Changes to an antibody Fv directed at a bacterial STAS domain-containing protein

The target is a bacterial STAS domain-containing protein, with the sequence: MENKNFTLNFKTSGTVTIVEFSGYLAAGVTERLVPEVESRLVQGCRNFLFDFRGVTMLESAAVAGILSTTEKIVDERQGYLAFCNLNDVSQRVLEMVGVFLYAGCFDTAEEAIAEMTD

The starting Fv, numbered sequentially along each chain, is: VH: EVQLVESGGGLVQPGGSLRLSCATSGFDIKYFVFSWVRQAPGKGLVWIGEVGGRNGTTNYTPSLKDQFTISRDNAKNTLYLQMNSLRAEDTAVYYCTREKRLGRIGRGYALVYWGQGTLVTVSS VL: DIQMTQSPSSLSASVGDRVTITCRASQDINSELNWYQQKPGKAPKLLIYYADDSPSGVPSRFSGSGSGTDFTFTISSLQPEDIATYYCQQTGSSPYTFGQGTKLEIK

Predicted starting complex, target first:
Amino acid sequence: MENKNFTLNFKTSGTVTIVEFSGYLAAGVTERLVPEVESRLVQGCRNFLFDFRGVTMLESAAVAGILSTTEKIVDERQGYLAFCNLNDVSQRVLEMVGVFLYAGCFDTAEEAIAEMTD
Amino acid sequence: EVQLVESGGGLVQPGGSLRLSCATSGFDIKYFVFSWVRQAPGKGLVWIGEVGGRNGTTNYTPSLKDQFTISRDNAKNTLYLQMNSLRAEDTAVYYCTREKRLGRIGRGYALVYWGQGTLVTVSS
Amino acid sequence: DIQMTQSPSSLSASVGDRVTITCRASQDINSELNWYQQKPGKAPKLLIYYADDSPSGVPSRFSGSGSGTDFTFTISSLQPEDIATYYCQQTGSSPYTFGQGTKLEIK
Repeated sequence: MENKNFTLNFKTSGTVTIVEFSGYLAAGVTERLVPEVESRLVQGCRNFLFDFRGVTMLESAAVAGILSTTEKIVDERQGYLAFCNLNDVSQRVLEMVGVFLYAGCFDTAEEAIAEMTD
Repeated sequence: EVQLVESGGGLVQPGGSLRLSCATSGFDIKYFVFSWVRQAPGKGLVWIGEVGGRNGTTNYTPSLKDQFTISRDNAKNTLYLQMNSLRAEDTAVYYCTREKRLGRIGRGYALVYWGQGTLVTVSS
Repeated sequence: DIQMTQSPSSLSASVGDRVTITCRASQDINSELNWYQQKPGKAPKLLIYYADDSPSGVPSRFSGSGSGTDFTFTISSLQPEDIATYYCQQTGSSPYTFGQGTKLEIK
């Protein structure tokens, strides 16, 4: 099976764990995202920002992984999740599946970090 | 610490105009949503409108939008309320307030930070 | 615009009483409803957000409940310092309207 080309880059700004998504988000995203987020949740991280600046495509299989991860952060571990730099299509897709009932949505990473560290 | 301080209130004649200021400190205003809320003496709270986001998007109570304009100056960390064609019923304490997103409520917010208010009296 | 109808408009109660204030929205606002306390000469203070949740530092005697159109604010055991006017505010749809207020007095 051919995987779409994407990257996930994890970094920190203060108490916020930033996940930079880049490229074509397809089925392989779940296999990378879920374990790496779970590892940080076990370490005590509770504030996550999913930065979509580099995202060119978002397929339904990737959305499923993002939903699963949202539930783990927000419902299971009582953490905070926000998204930023969403293009119109990605924002509409995530809105339709109900992500923004549980997570914040910001134009930029700087805006999100300011709100999350307030 | 987050601080909001309103100024510019005073006595104005009917039909007049007045610009209120809200000086802020302790945060960068371009990242937050601010509202103006007024309260006539002995009366309840009335939401006037808001400004926020990177582009400074505004929303208003529809019945007030032709009379009031909300703006901001990010370089000066200041919000403004321009009030035009003022009438006696516009007599009120005017509050500047900033939202904070709390809990898991996505787009929900509450007005957590308030200034002390500034009194505008419209009388001949 | 969503109208918020608050009941009662005023009430008197004794220290230790359970106090209940209601707020009705003219349309479904899910749980996007806040409660504020305002003491004379002061700005409002947030007590309850998202119908039933509290910021840190708010005494546990204050609580909220409800969803949809009908919401309740409760003080479980009234204290003298709770003399204030209480307001609900919906944040489901702009403009983010307030109820008309409930003035609470101690007998």

All structures and binding outcomes described here are computer predictions, not measurements.

Round 1 introduces VH G103P in CDR-H3, and the predicted grip on the target neither tightens nor loosens. Gly103 only grazes target Tyr80, whereas proline rests against it. VH Lys100 gains a salt bridge to target Asp118 and VH Arg107 meets target Leu101, but VH Phe32 leaves Asp118. The starting design is kept.

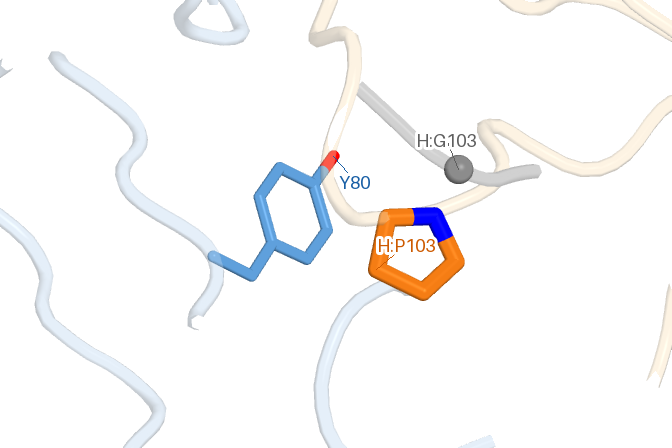
VH G103P beside target Tyr80, with the old side chain gray, the new one orange and target residues blue. Only one of the repeated predictions is pictured each time, with dashes for its possible hydrogen bonds; the text goes by what most predictions agree on, which may be fewer bonds.

Given VH V33W and G103P in round 2, the variant is expected to bind better than the start, and both mutations carry forward. Pro103 brushes target Tyr80 and Gly104, while VH Lys100 bonds to Asp118 and the Glu115 backbone of the target. Since proline alone changes little, the gain seems to require Trp33, in CDR-H1. Like the valine, it has no steady target contact, so it may act by supporting the binding loops.

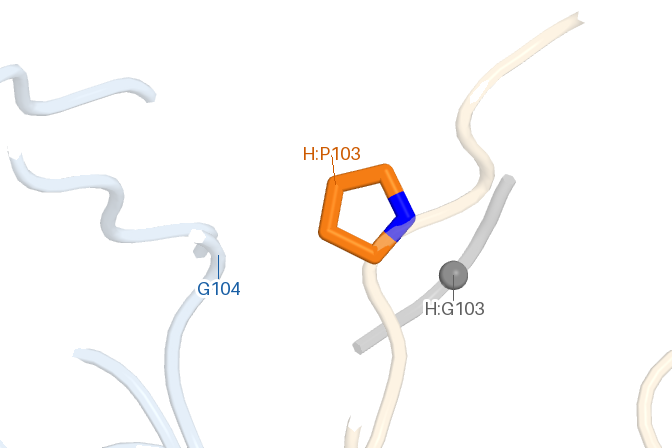
VH G103P near target Gly104, with the old binder laid onto the new pose.

In round 3, VH F32V, R104G and Y113F make the modelled binding far worse, leaving no reliable pose. The mutations remove an aromatic ring lying against target Ala114 and Glu115, a slight contact with target Tyr102, and the hydroxyl that bonds to target Asp118. Their separate costs are unknown.

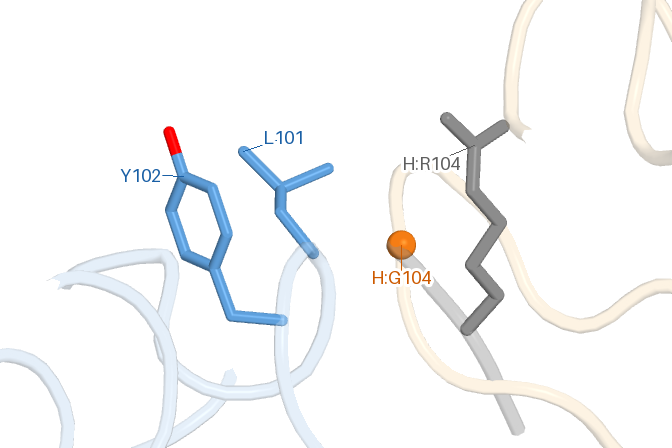
VH R104G with target Leu101 and Tyr102.

Round 4 tries VH Y31Q in CDR-H1, which is predicted to impair binding. Tyrosine lies against Glu110, Glu111 and Ala114 on a target helix, and glutamine loses the Glu111 contact. A broad ring appears to cover this surface better than a narrow, flexible amide.

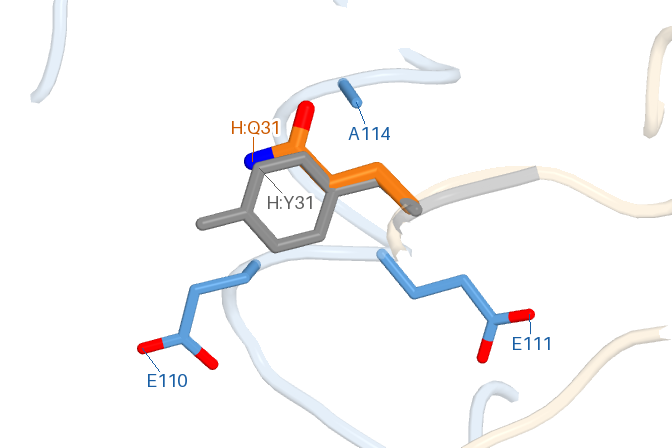
VH Y31Q with target Glu110, Glu111 and Ala114.

Round 5 combines VH R98N, K100N and P103N, and predicted affinity falls sharply. In the best design so far, Arg98 pairs with target Asp118, Lys100 pairs with both Glu115 and Asp118, and Pro103 skims Tyr80 and Gly104. The variant cannot be placed with confidence. Losing positive charge opposite an acidic patch is a plausible cause, though the proline changes too.

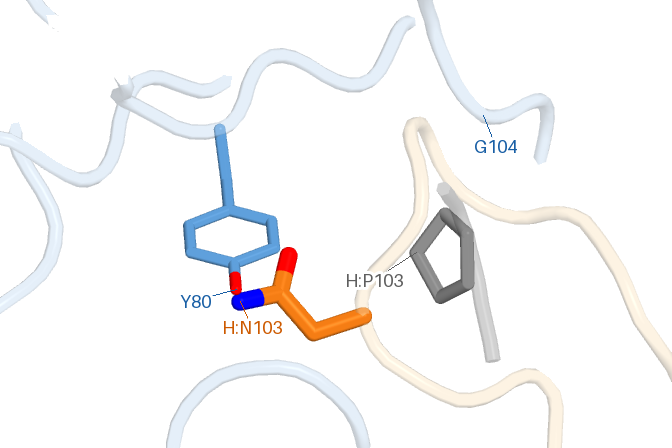
VH P103N near target Tyr80 and Gly104, with the variant laid onto the earlier design's pose.

With VH R101K in round 6, the computed grip tightens, and this becomes the best design so far. Lysine preserves arginine's charge, its packing against target Phe106 and Glu115, and its backbone hydrogen bond to Glu115. It adds a backbone hydrogen bond to target Tyr80, although VH Lys100 loses its bond to the Glu115 backbone. The slimmer side chain may let the loop settle more comfortably.

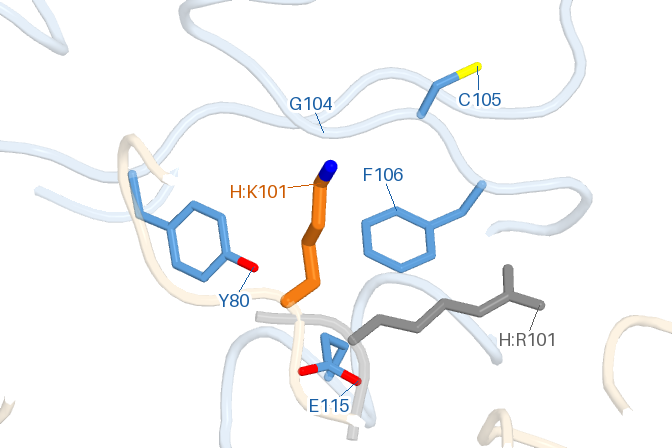
VH R101K among target Tyr80, Gly104, Cys105, Phe106 and Glu115.

Given VH L102F in round 7, the variant is expected to fall far short of the best design so far. Leucine just reaches target Tyr80, but phenylalanine makes no lasting target contact, and its neighbors VH Lys101 and Pro103 both lose their hold on Tyr80. The larger ring may distort this stretch of CDR-H3.

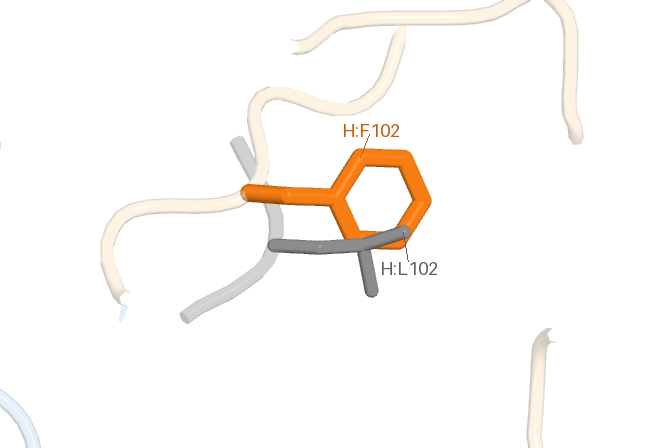
VH L102F, with no target residue close enough to be drawn.

In round 8, VH F32H is predicted to make the Fv bind less well. Histidine still lies against target Ala114, but replaces packing on Glu115 with a hydrogen bond. A new polar bond need not be a gain: the larger, nonpolar phenyl ring seems better suited to this helix face.

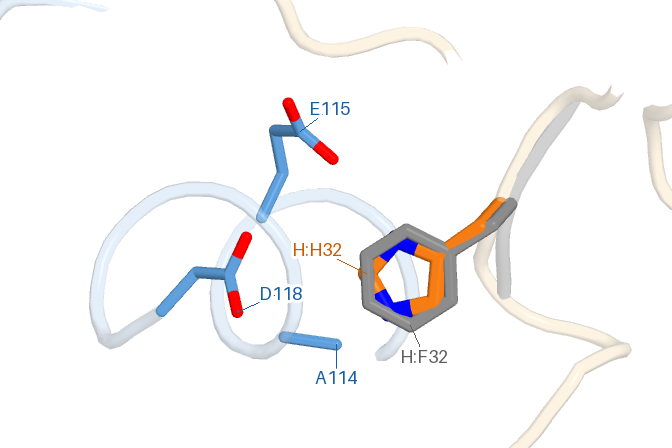
VH F32H with target Ala114, Glu115 and Asp118.

Round 9 pairs VH R54K in CDR-H2 with G108S in CDR-H3, a combination expected to weaken binding. Arg54 grazes target Asp107 and Thr108, and lysine grazes Asp107 and Glu111. Neither glycine nor serine at 108 holds the target, yet VH Lys101 loses its bond to target Tyr80. These contacts do not reveal which mutation is responsible.

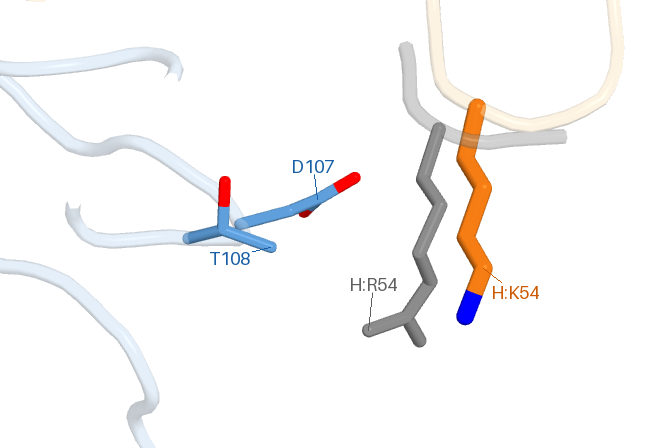
VH R54K near target Asp107 and Thr108.

Round 10 brings VH Y31N and P103G, and computed affinity drops steeply, with no dependable pose. Asparagine replaces the ring covering target Glu110, Glu111 and Ala114, while glycine removes the proline resting on target Tyr80 and frees the loop backbone. The result agrees with round 4, but either mutation could contribute.

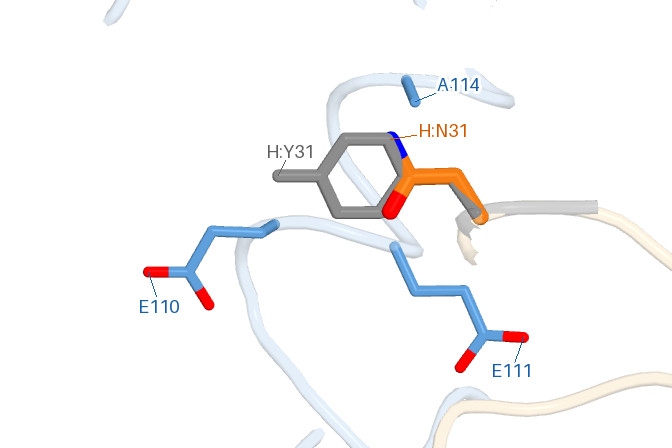
VH Y31N near target Glu110, Glu111 and Ala114, with the variant laid onto the earlier design's pose.

With VH Y113L in round 11, the predicted grip loosens greatly, and the binding pose becomes uncertain. Tyr113, at the base of CDR-H3, hydrogen-bonds to target Asp118, which leucine's side chain cannot do. This single change shows that the position matters, without separating the hydroxyl's role from the ring's.

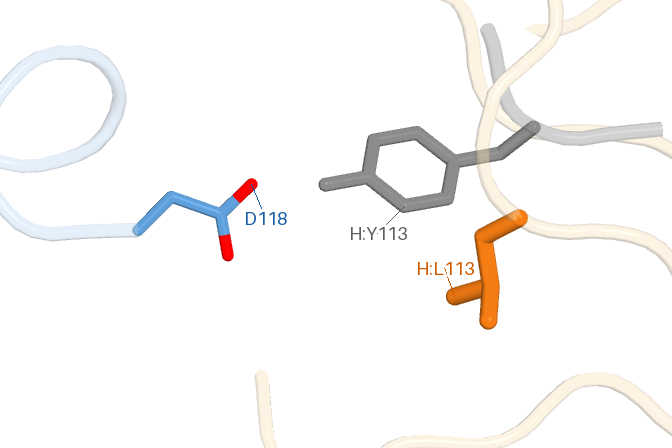
VH Y113L with target Asp118.

Given VH K101N, P103Y and R107L in round 12, the variant is expected to bind far more weakly, and no convincing pose emerges. Lys101 had engaged target Tyr80, Phe106 and Glu115, Pro103 had rested on Tyr80, and Arg107 had brushed target Phe100 and Leu101. Lost charge and altered loop shape are both possible causes.

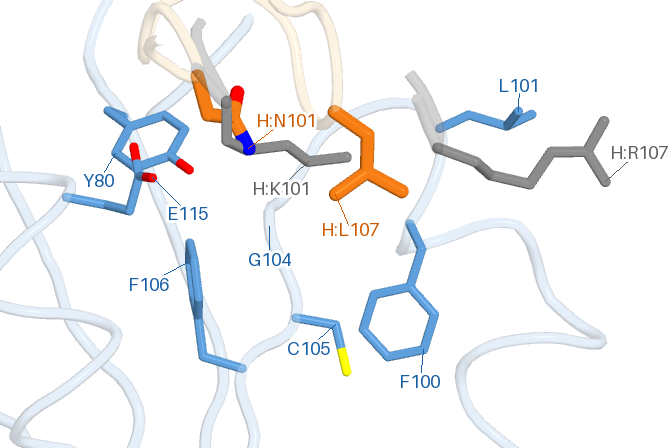
VH K101N and R107L with target Tyr80, Phe100, Leu101, Gly104, Cys105, Phe106 and Glu115.

In round 13, VH Y31N and R54L make modelled binding much poorer, again without a trustworthy pose. The Tyr31 ring is lost from the target helix, as is a positive charge near target Asp107. Y31N is shared with round 10 and is therefore suspect, though never tested alone.

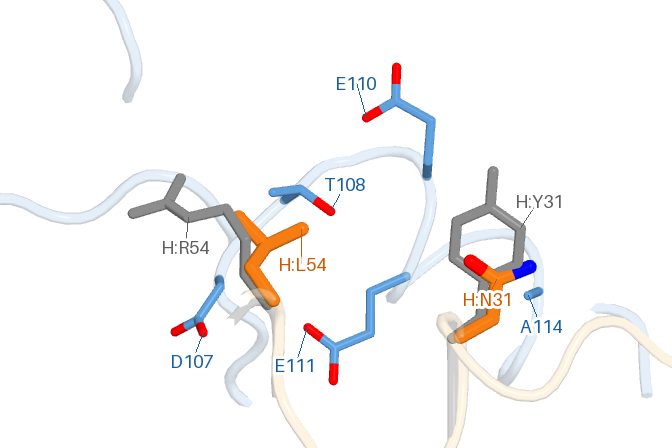
VH Y31N and R54L near target Asp107, Thr108, Glu110, Glu111 and Ala114, with the variant laid onto the earlier design's pose.

Round 14 combines VH R54K, I105Y and G108A, which together are predicted to improve binding, and all three are kept. The pose shifts. Where Ile105 had no steady contact, Tyr105 forms backbone-to-backbone hydrogen bonds with target Phe100 and Ala103, and VH Gly106 also bonds to the Phe100 backbone. VH Arg104 settles against target Tyr102 and VH Lys100 against Glu115, while VH Lys101 gives up its bond to Tyr80. Lys54 only grazes target Glu111, and Ala108, like the glycine, stays clear. Better backbone pairing may explain the gain, but no single mutation can be credited.

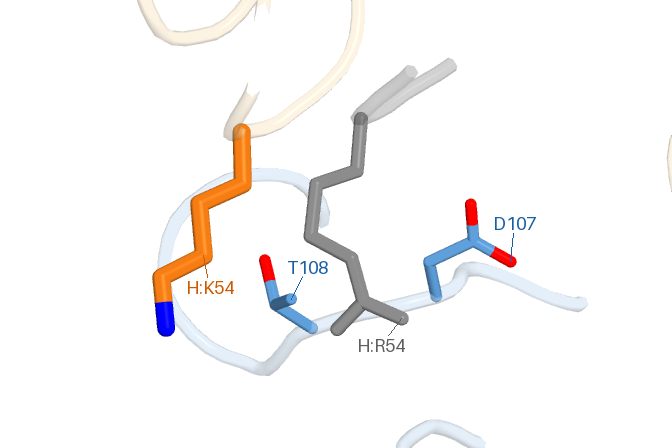
VH R54K near target Asp107 and Thr108.

This variant is the best overall, carrying VH V33W, R54K, R101K, G103P, I105Y and G108A with VL unchanged. It is predicted to bind far better than the start, with moderate confidence in the modelled interface.

Its sequence is: VH: EVQLVESGGGLVQPGGSLRLSCATSGFDIKYFWFSWVRQAPGKGLVWIGEVGGKNGTTNYTPSLKDQFTISRDNAKNTLYLQMNSLRAEDTAVYYCTREKKLPRYGRAYALVYWGQGTLVTVSS VL: DIQMTQSPSSLSASVGDRVTITCRASQDINSELNWYQQKPGKAPKLLIYYADDSPSGVPSRFSGSGSGTDFTFTISSLQPEDIATYYCQQTGSSPYTFGQGTKLEIK

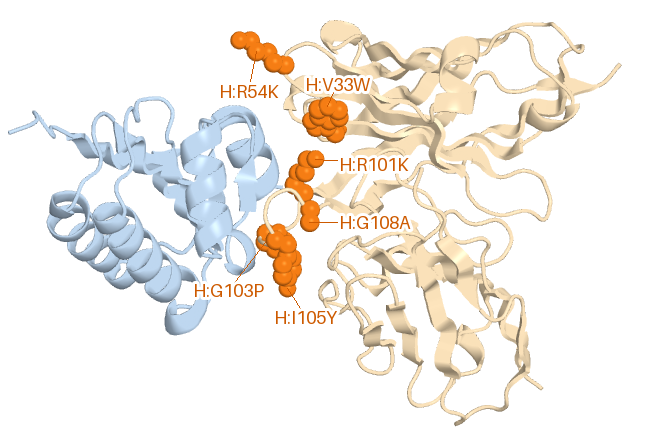
The whole final complex, with the target pale blue, the binder pale orange and side chains that differ from the start as orange spheres.

The predictions favor a binder that meets the target's acidic C-terminal region with both aromatic rings and positive charge. VH Tyr31 and Phe32 cover the helix from Glu110 to Glu115, VH Arg98 and Lys100 form salt bridges to Asp118, and VH Tyr113 adds a hydrogen bond there. At VH 101, lysine is preferred to arginine against target Phe106 and Glu115.

They also favor a CDR-H3 shaped to pair with the target's backbone, with VH Tyr105 and Gly106 bonding to Phe100 and Ala103, and Gly106 also to Cys105. Around them, VH Pro103 rests on target Tyr80, VH Arg104 lies against Tyr102, and VH Arg107 reaches Gln91, Cys105 and Asp107. Tryptophan at VH 33 appears to help indirectly. The changes to avoid, by these predictions, are smaller polar residues at VH 31 and 32, phenylalanine at 102, leucine at 113 and, less certainly because they were tested only in combination, neutral replacements for the basic residues of CDR-H3.